A minibinder against a bacterial RNase H type-1 domain

This site asks a binder to cover hydrophobic side chains on helices and a neighbouring strand while accommodating the charged and polar groups around them, which are costly to strip of water. The target is an RNase H type-1 domain-containing protein from candidate-phyla bacteria, and the binder is a helical minibinder of 72 residues. All structures and outcomes here are computed predictions, untested by experiment.

Target: MDNHYTLYTDGGARGNPGPAATGAVVLDGQGKEQGHFSTYLGIATNNQAEYQALILGLGRLQKLINDEHKLGDISVTVLMDSELIVCQLKGEYRVKNTELKPLFAKVEELSKKFGRVTFKHIPREQNTRADALVNKTLDREAK

Starting binder: STEDEDREFEAYLKAFFLYAQVIGAVGTPGGAERARRIAERLRPFLDRSPLSPEEKAEFRIQARALLARLDQ

Modelled complex:
Amino acid sequence: MDNHYTLYTDGGARGNPGPAATGAVVLDGQGKEQGHFSTYLGIATNNQAEYQALILGLGRLQKLINDEHKLGDISVTVLMDSELIVCQLKGEYRVKNTELKPLFAKVEELSKKFGRVTFKHIPREQNTRADALVNKTLDREAK
Amino acid sequence: STEDEDREFEAYLKAFFLYAQVIGAVGTPGGAERARRIAERLRPFLDRSPLSPEEKAEFRIQARALLARLDQ
Repeated sequence: MDNHYTLYTDGGARGNPGPAATGAVVLDGQGKEQGHFSTYLGIATNNQAEYQALILGLGRLQKLINDEHKLGDISVTVLMDSELIVCQLKGEYRVKNTELKPLFAKVEELSKKFGRVTFKHIPREQNTRADALVNKTLDREAK
Repeated sequence: STEDEDREFEAYLKAFFLYAQVIGAVGTPGGAERARRIAERLRPFLDRSPLSPEEKAEFRIQARALLARLDQ
């Protein structure tokens, strides 16, 4: 019945550029958490981290479903707190930065594996789980 | 799926991210030194990734071609 997933992503750096990490949380159609993920990137800009968080989240969701035949029936709502990147992914702004172009292309490639992917901007206050994963990863790497 | 498969997936994500940074360094002032350092860090992650030997070879060829352009 519920072929829908919600994906919260966040990417951030301490400094721009600076030490950076990604976070992603996957919920099913009933709002139940299916997984949470993070990775340390090394030195990156905020926007690089945000795009890499999308790649992490979509890639991990694909692995969680673990059935290529089902992906075409799956819809995904991706929630993130960067309005600029949401506008770029909706095709409203062009991605001109050469470092971001291959990341943008990878997000499009991963998205096409699903039946439908919708990107939505949310306030930072509504993205606290993904933000916490980023901060936990950065704190661990600072030690 | 195992911890090893998760590590391999993360290695692929890191290799691809570093490759994107090499592309971004091309054509920037002072970018050649940064691009070489990034490319050196890329190789071990690519090696640990789940890509096929053929895919890894193609990735290395593309990265080397980018670095060769920086020597001009």

Each mutant is made from the running best, initially the starting binder, and compared with it. All mutations are in the binder.

The first mutant combines K14Y and F16P in helix 1. K14 grazes target Y40 and L41, while F16 rests against target I55, P102, L103 and K106. Once both are introduced, predicted binding becomes far weaker, and the model cannot place the binder reliably. Proline probably disrupts the helix as well as removing an aromatic ring, though K14Y may contribute.

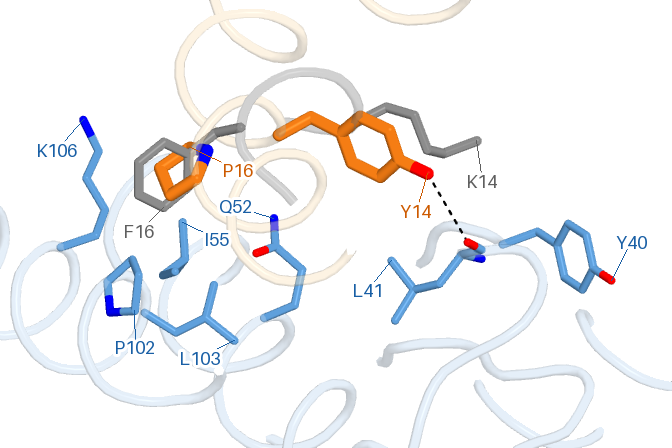
F16P and K14Y, with old side chains in gray, new ones in orange and target residues, including Y40, L41, I55 and L103, in blue. Only one of the repeated predictions is pictured each time, with dashes for its possible hydrogen bonds; the description keeps to bonds found in a majority of the models.

Y12A removes a helix 1 tyrosine that hydrogen-bonds to target K106. By the model's reckoning, this mutant binds more weakly than the running best. Its placement is uncertain, so contacts cannot establish why.

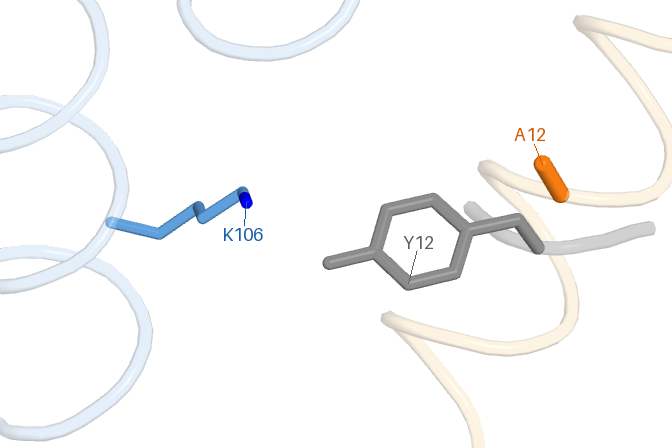
Y12A beside target K106.

D6A, Q21I and I23M alter helix 1, where D6 forms a salt bridge with target R60, Q21 hydrogen-bonds to the backbone of target I43, and I23 lies against target P102. When they enter the running best, predicted binding declines sharply. No dependable pose emerges. Losing the polar pairings is a plausible cause, but the effects cannot be separated.

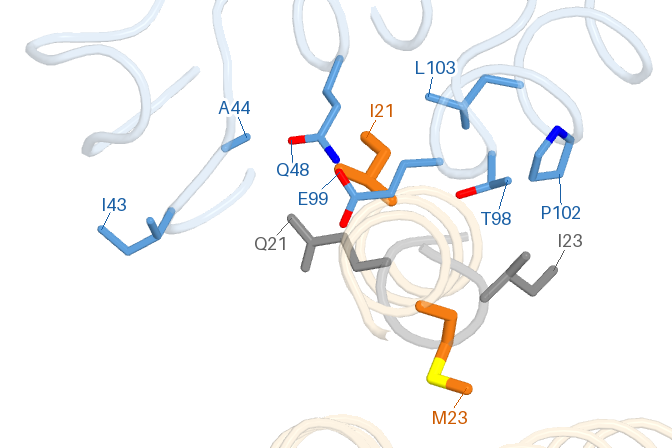
Q21I and I23M, laid onto the earlier design's pose, near target I43, A44 and P102.

D6Y, F16W and Q21S change the residues that meet target R60, the patch around target I55 and the backbone of target I43, respectively. With these in place, the design is expected to be a far weaker binder. Its position is unresolved; lost charge, added bulk and serine's shorter reach could each matter.

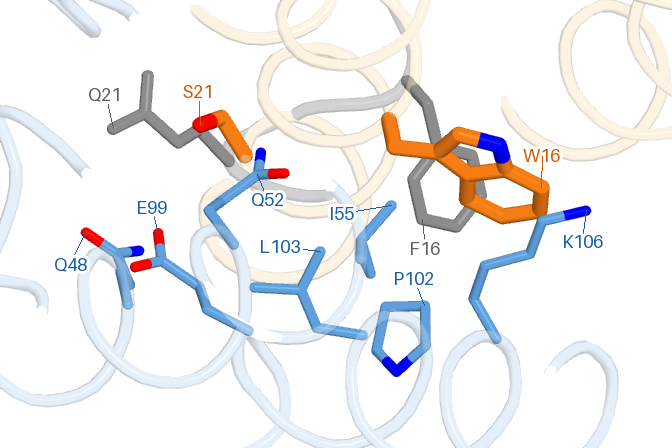
F16W and Q21S near target Q48, I55, L103 and K106.

T28S trims a methyl group from the loop after helix 1, at a residue with no lasting target contact. The model rates this mutant a stronger binder, and it becomes the running best. S28 makes no steady contact either, but binder R34 in helix 2 gains a salt bridge with target E99. Serine may let the loop and the following helix settle differently.

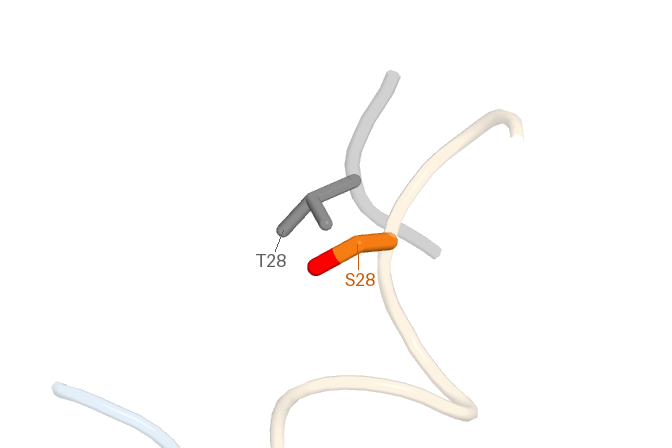
T28S, with no target residue close enough to draw.

Y12G removes the side chain that hydrogen-bonds to target K106. When it is introduced, predicted binding improves, and the mutation is kept. G12 has no steady partner, but binder S28 and the backbone of binder G24 now hydrogen-bond to target T98, while binder F16 loses touch with target P102 and L103. A small adjustment toward the target loop may be responsible. Why alanine fares differently is unclear, and it was tried without T28S.

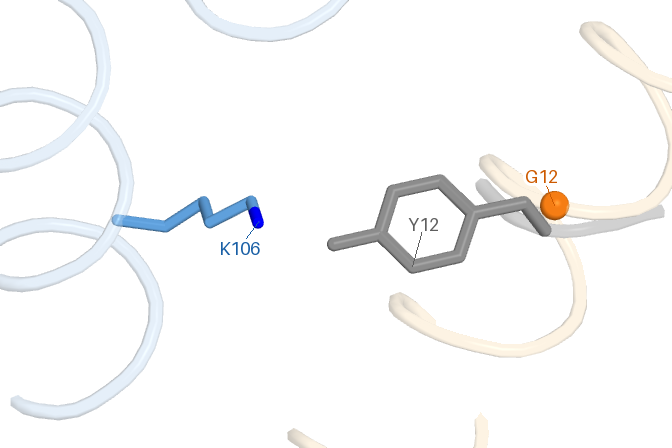
Y12G beside target K106.

F16W enlarges the ring that now sits against target I55 and K106. Once it is introduced, modelled binding becomes far weaker. Tryptophan touches the same residues, but binder G24 and S28 lose their hydrogen bonds to target T98. The larger ring probably nudges the end of the helix away from that loop.

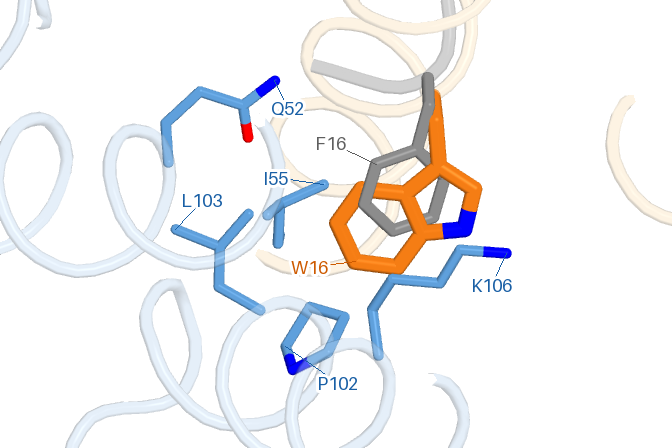
F16W among target Q52, I55, P102, L103 and K106.

Q21T shortens the residue that reaches the backbone of target I43, and I61T changes a helix 3 position outside the interface. By the model's reckoning, the pair binds far more weakly than the running best. No reliable pose is found. Threonine may fall short of the strand, or I61T may disturb the binder's fold.

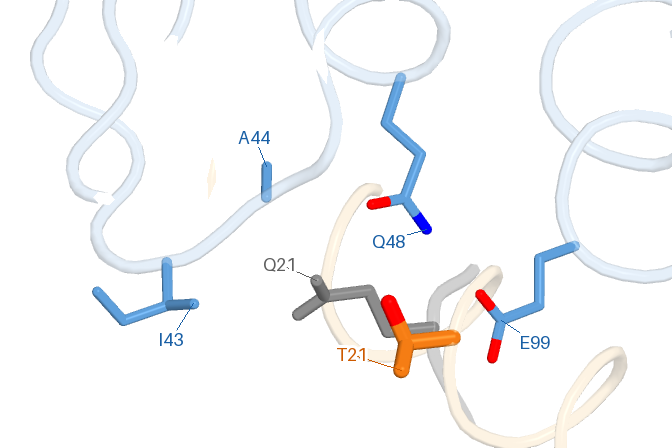
Q21T near target I43, A44, Q48 and E99.

I23E puts a charge where isoleucine leans on target P102. When it enters the running best, predicted binding falls steeply. E23 still meets P102 and binder L13 gains contact with target I55, but binder S28 loses its hydrogen bond to target T98. In this background, the carboxylate may unsettle the nearby loop contacts.

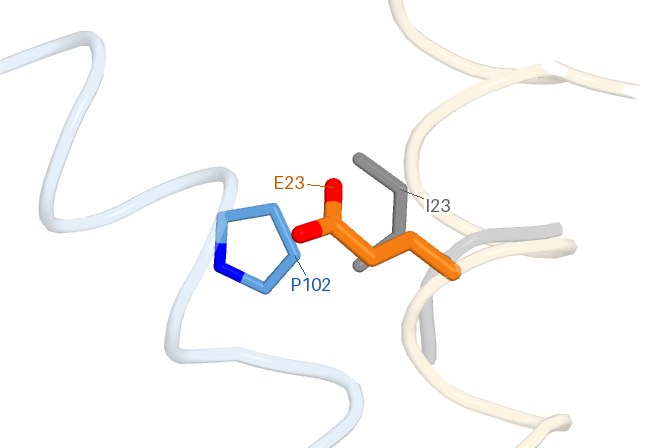
I23E beside target P102.

E8R and Y19L in helix 1 come with I61R in helix 3, all at positions without steady target contact. Once they are introduced, the design is predicted to bind more tightly, and all three are carried forward. The new residues also stay out of the interface, so contacts do not explain the gain, and no single mutation can take the credit.

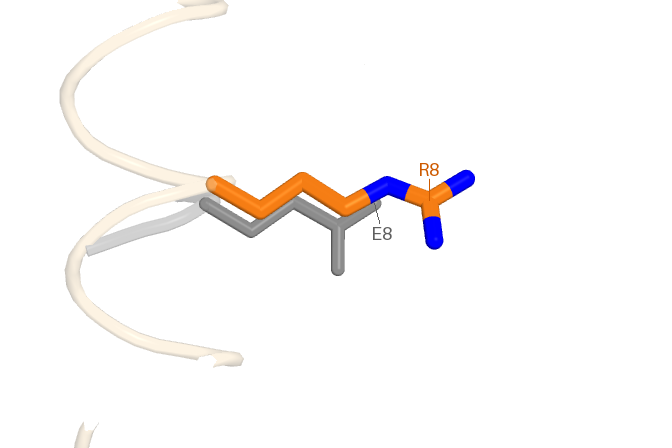
E8R, with no target residue near enough to show.

D6W and F16W replace the aspartate paired with target R60 and the phenylalanine currently against target I55, L103 and K106. The model ranks this mutant a weaker binder than the running best. W6 lies along target R60 and K63, W16 adds target P102, and binder F9 loses contact with R60. Packing by W6 may partly offset the lost salt bridge.

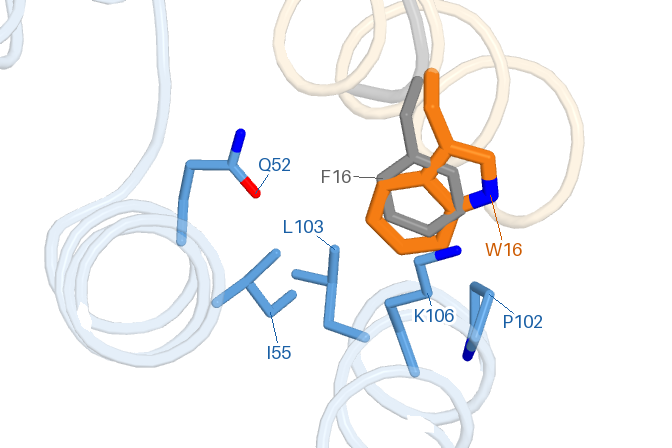
F16W surrounded by target I55, P102, L103 and K106.

E5W and E10S remove acidic groups early in helix 1. E5 has no regular partner, while E10 at this stage hydrogen-bonds to target T39. When both are introduced, computed binding declines greatly. W5 leans on target K63, S10 only brushes T39, and the binder shifts: its F9, F16 and F17 lose target K63, I55 and L41, respectively. Either mutation could drive this apparently costly displacement.

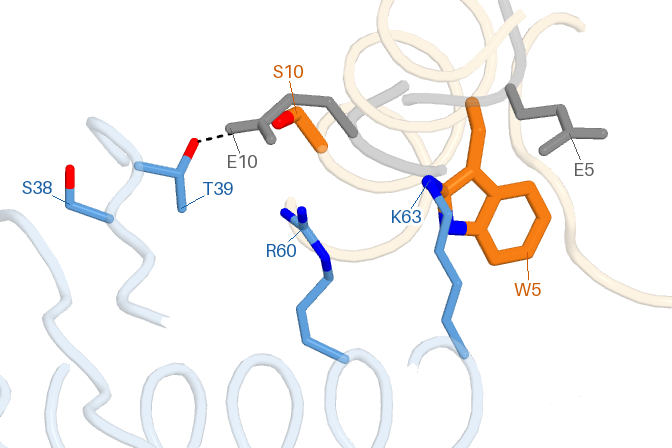
E10S and E5W near target S38, T39, R60 and K63.

F16Q, F17I and A20G alter the middle of helix 1. On the target, F16 covers I55, L103 and K106, F17 spans L41, A44, Q48, Q52 and L103, and A20 meets P102 and L103. Together the mutations make predicted binding far weaker, with no trustworthy pose. The combined loss of hydrophobic surface is the likely reason.

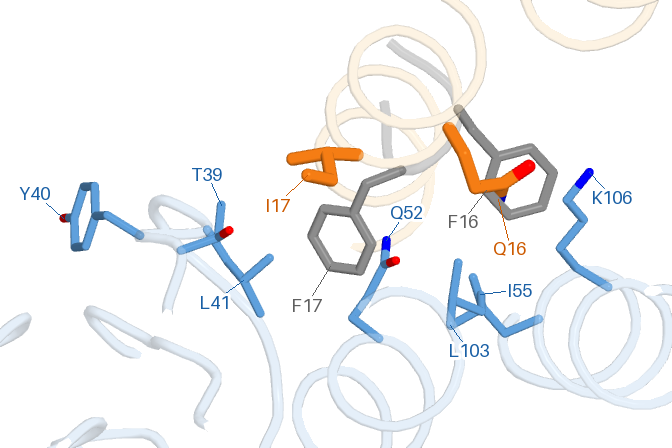
F17I and F16Q near target L41, Q52, I55 and L103.

D6E, E10D and G27E change helix 1 residues that respectively pair with target R60, hydrogen-bond to target T39 and skim target T98. By the model's reckoning, this mutant binds about as well as the running best, which stays unchanged. E6 and D10 both form salt bridges with R60, and E27 rests on T98. Retaining negative charge probably makes the altered lengths tolerable.

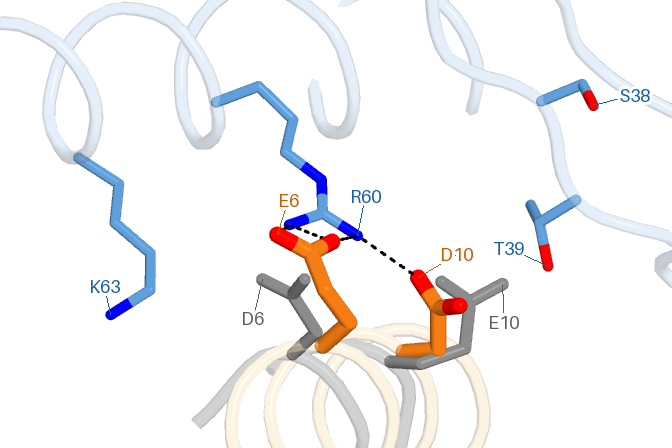
E10D and D6E near target S38, T39, R60 and K63.

I23E, at the contact with target P102, is paired with I38F, at a helix 2 position outside the interface. When both are introduced, predicted binding improves, giving a new running best. E23 stays against P102, F38 has no lasting target contact, and binder S28 gains a hydrogen bond to target E99. Since I23E alone fared badly, F38 or the intervening E8R, Y19L and I61R may help accommodate the glutamate.

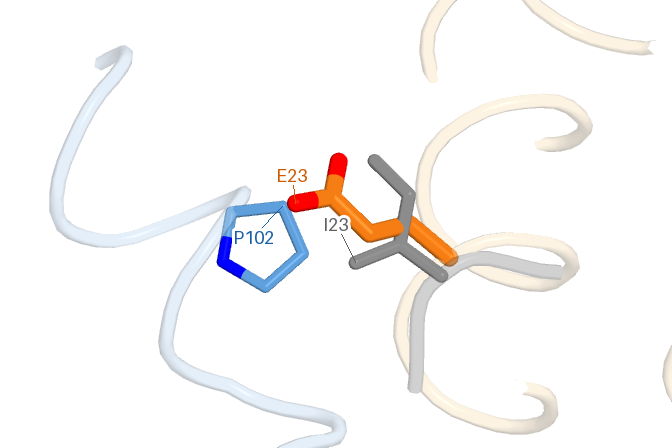
I23E next to target P102.

D6I swaps the salt-bridge partner of target R60 for a branched hydrophobic residue. Once it is introduced, the design is expected to bind far more weakly. The model finds no convincing pose. This lone mutation suggests that pairing a carboxylate with the arginine helps anchor the start of helix 1.

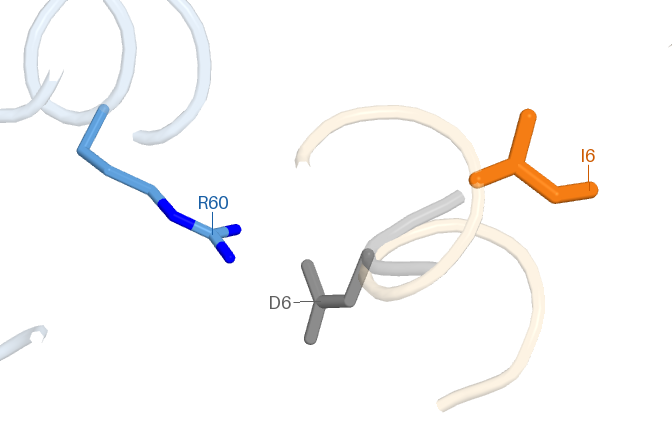
D6I, laid onto the earlier design's pose, beside target R60.

F16A strips away the ring that covers target I55, L103 and K106. The model judges this mutant a far weaker binder than the running best. It cannot be placed with confidence, probably because a methyl group leaves too much of the patch uncovered.

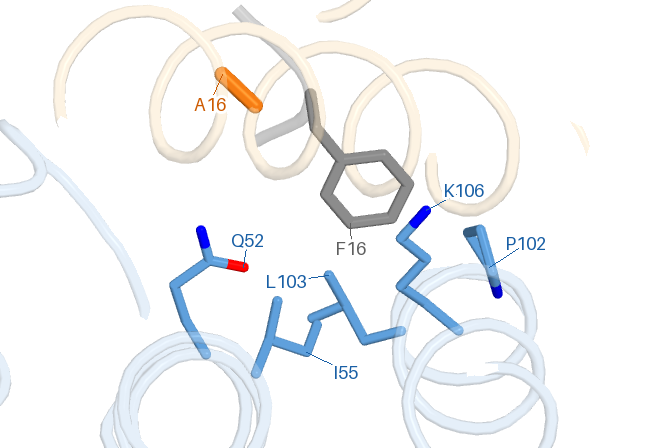
F16A, laid onto the earlier design's pose, near target I55, L103 and K106.

The best design of the series carries E8R, Y12G, Y19L, I23E, T28S, I38F and I61R. It is predicted to bind far better than the start, and its interface is modelled with confidence.

Best design: STEDEDRRFEAGLKAFFLLAQVEGAVGSPGGAERARRFAERLRPFLDRSPLSPEEKAEFRRQARALLARLDQ

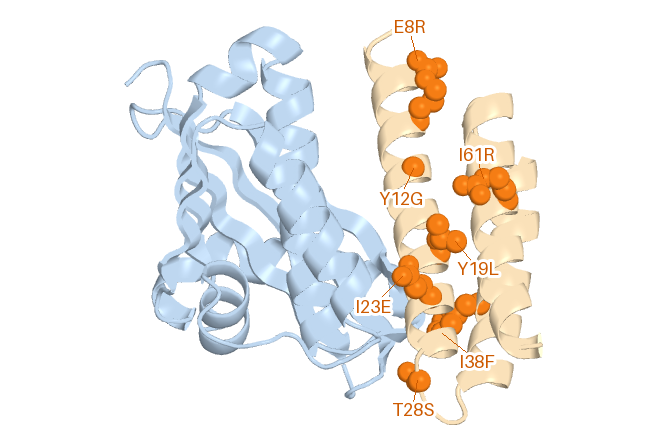
The whole final complex, with the target in pale blue, the binder in pale orange and side chains that differ from the start as orange spheres.

The predictions favor a binder whose first helix presents a hydrophobic face of F9, L13, F16, F17 and a small A20, covering the target from G59 and L56 across to L41 and L103. The evidence is clearest for phenylalanine at position 16, where both alanine and tryptophan alone are far worse. Support for the others comes from contacts or combined mutations.

Around that face, they favor acidic residues at binder positions 6 and 10 facing target R60, and a glutamine at 21 reaching the backbone of target I43; binder E5 also pairs with target K63 in the best design. Binder G24, S28 and R34 supply polar partners for target T98 and E99. Serine at 28 and, with it, glycine at 12 each help, whereas glutamate at 23 depends on its background. The predictions argue against proline within the binding helix, shrinking or enlarging its central aromatic residues, and trading its polar anchors for hydrophobic or short neutral side chains.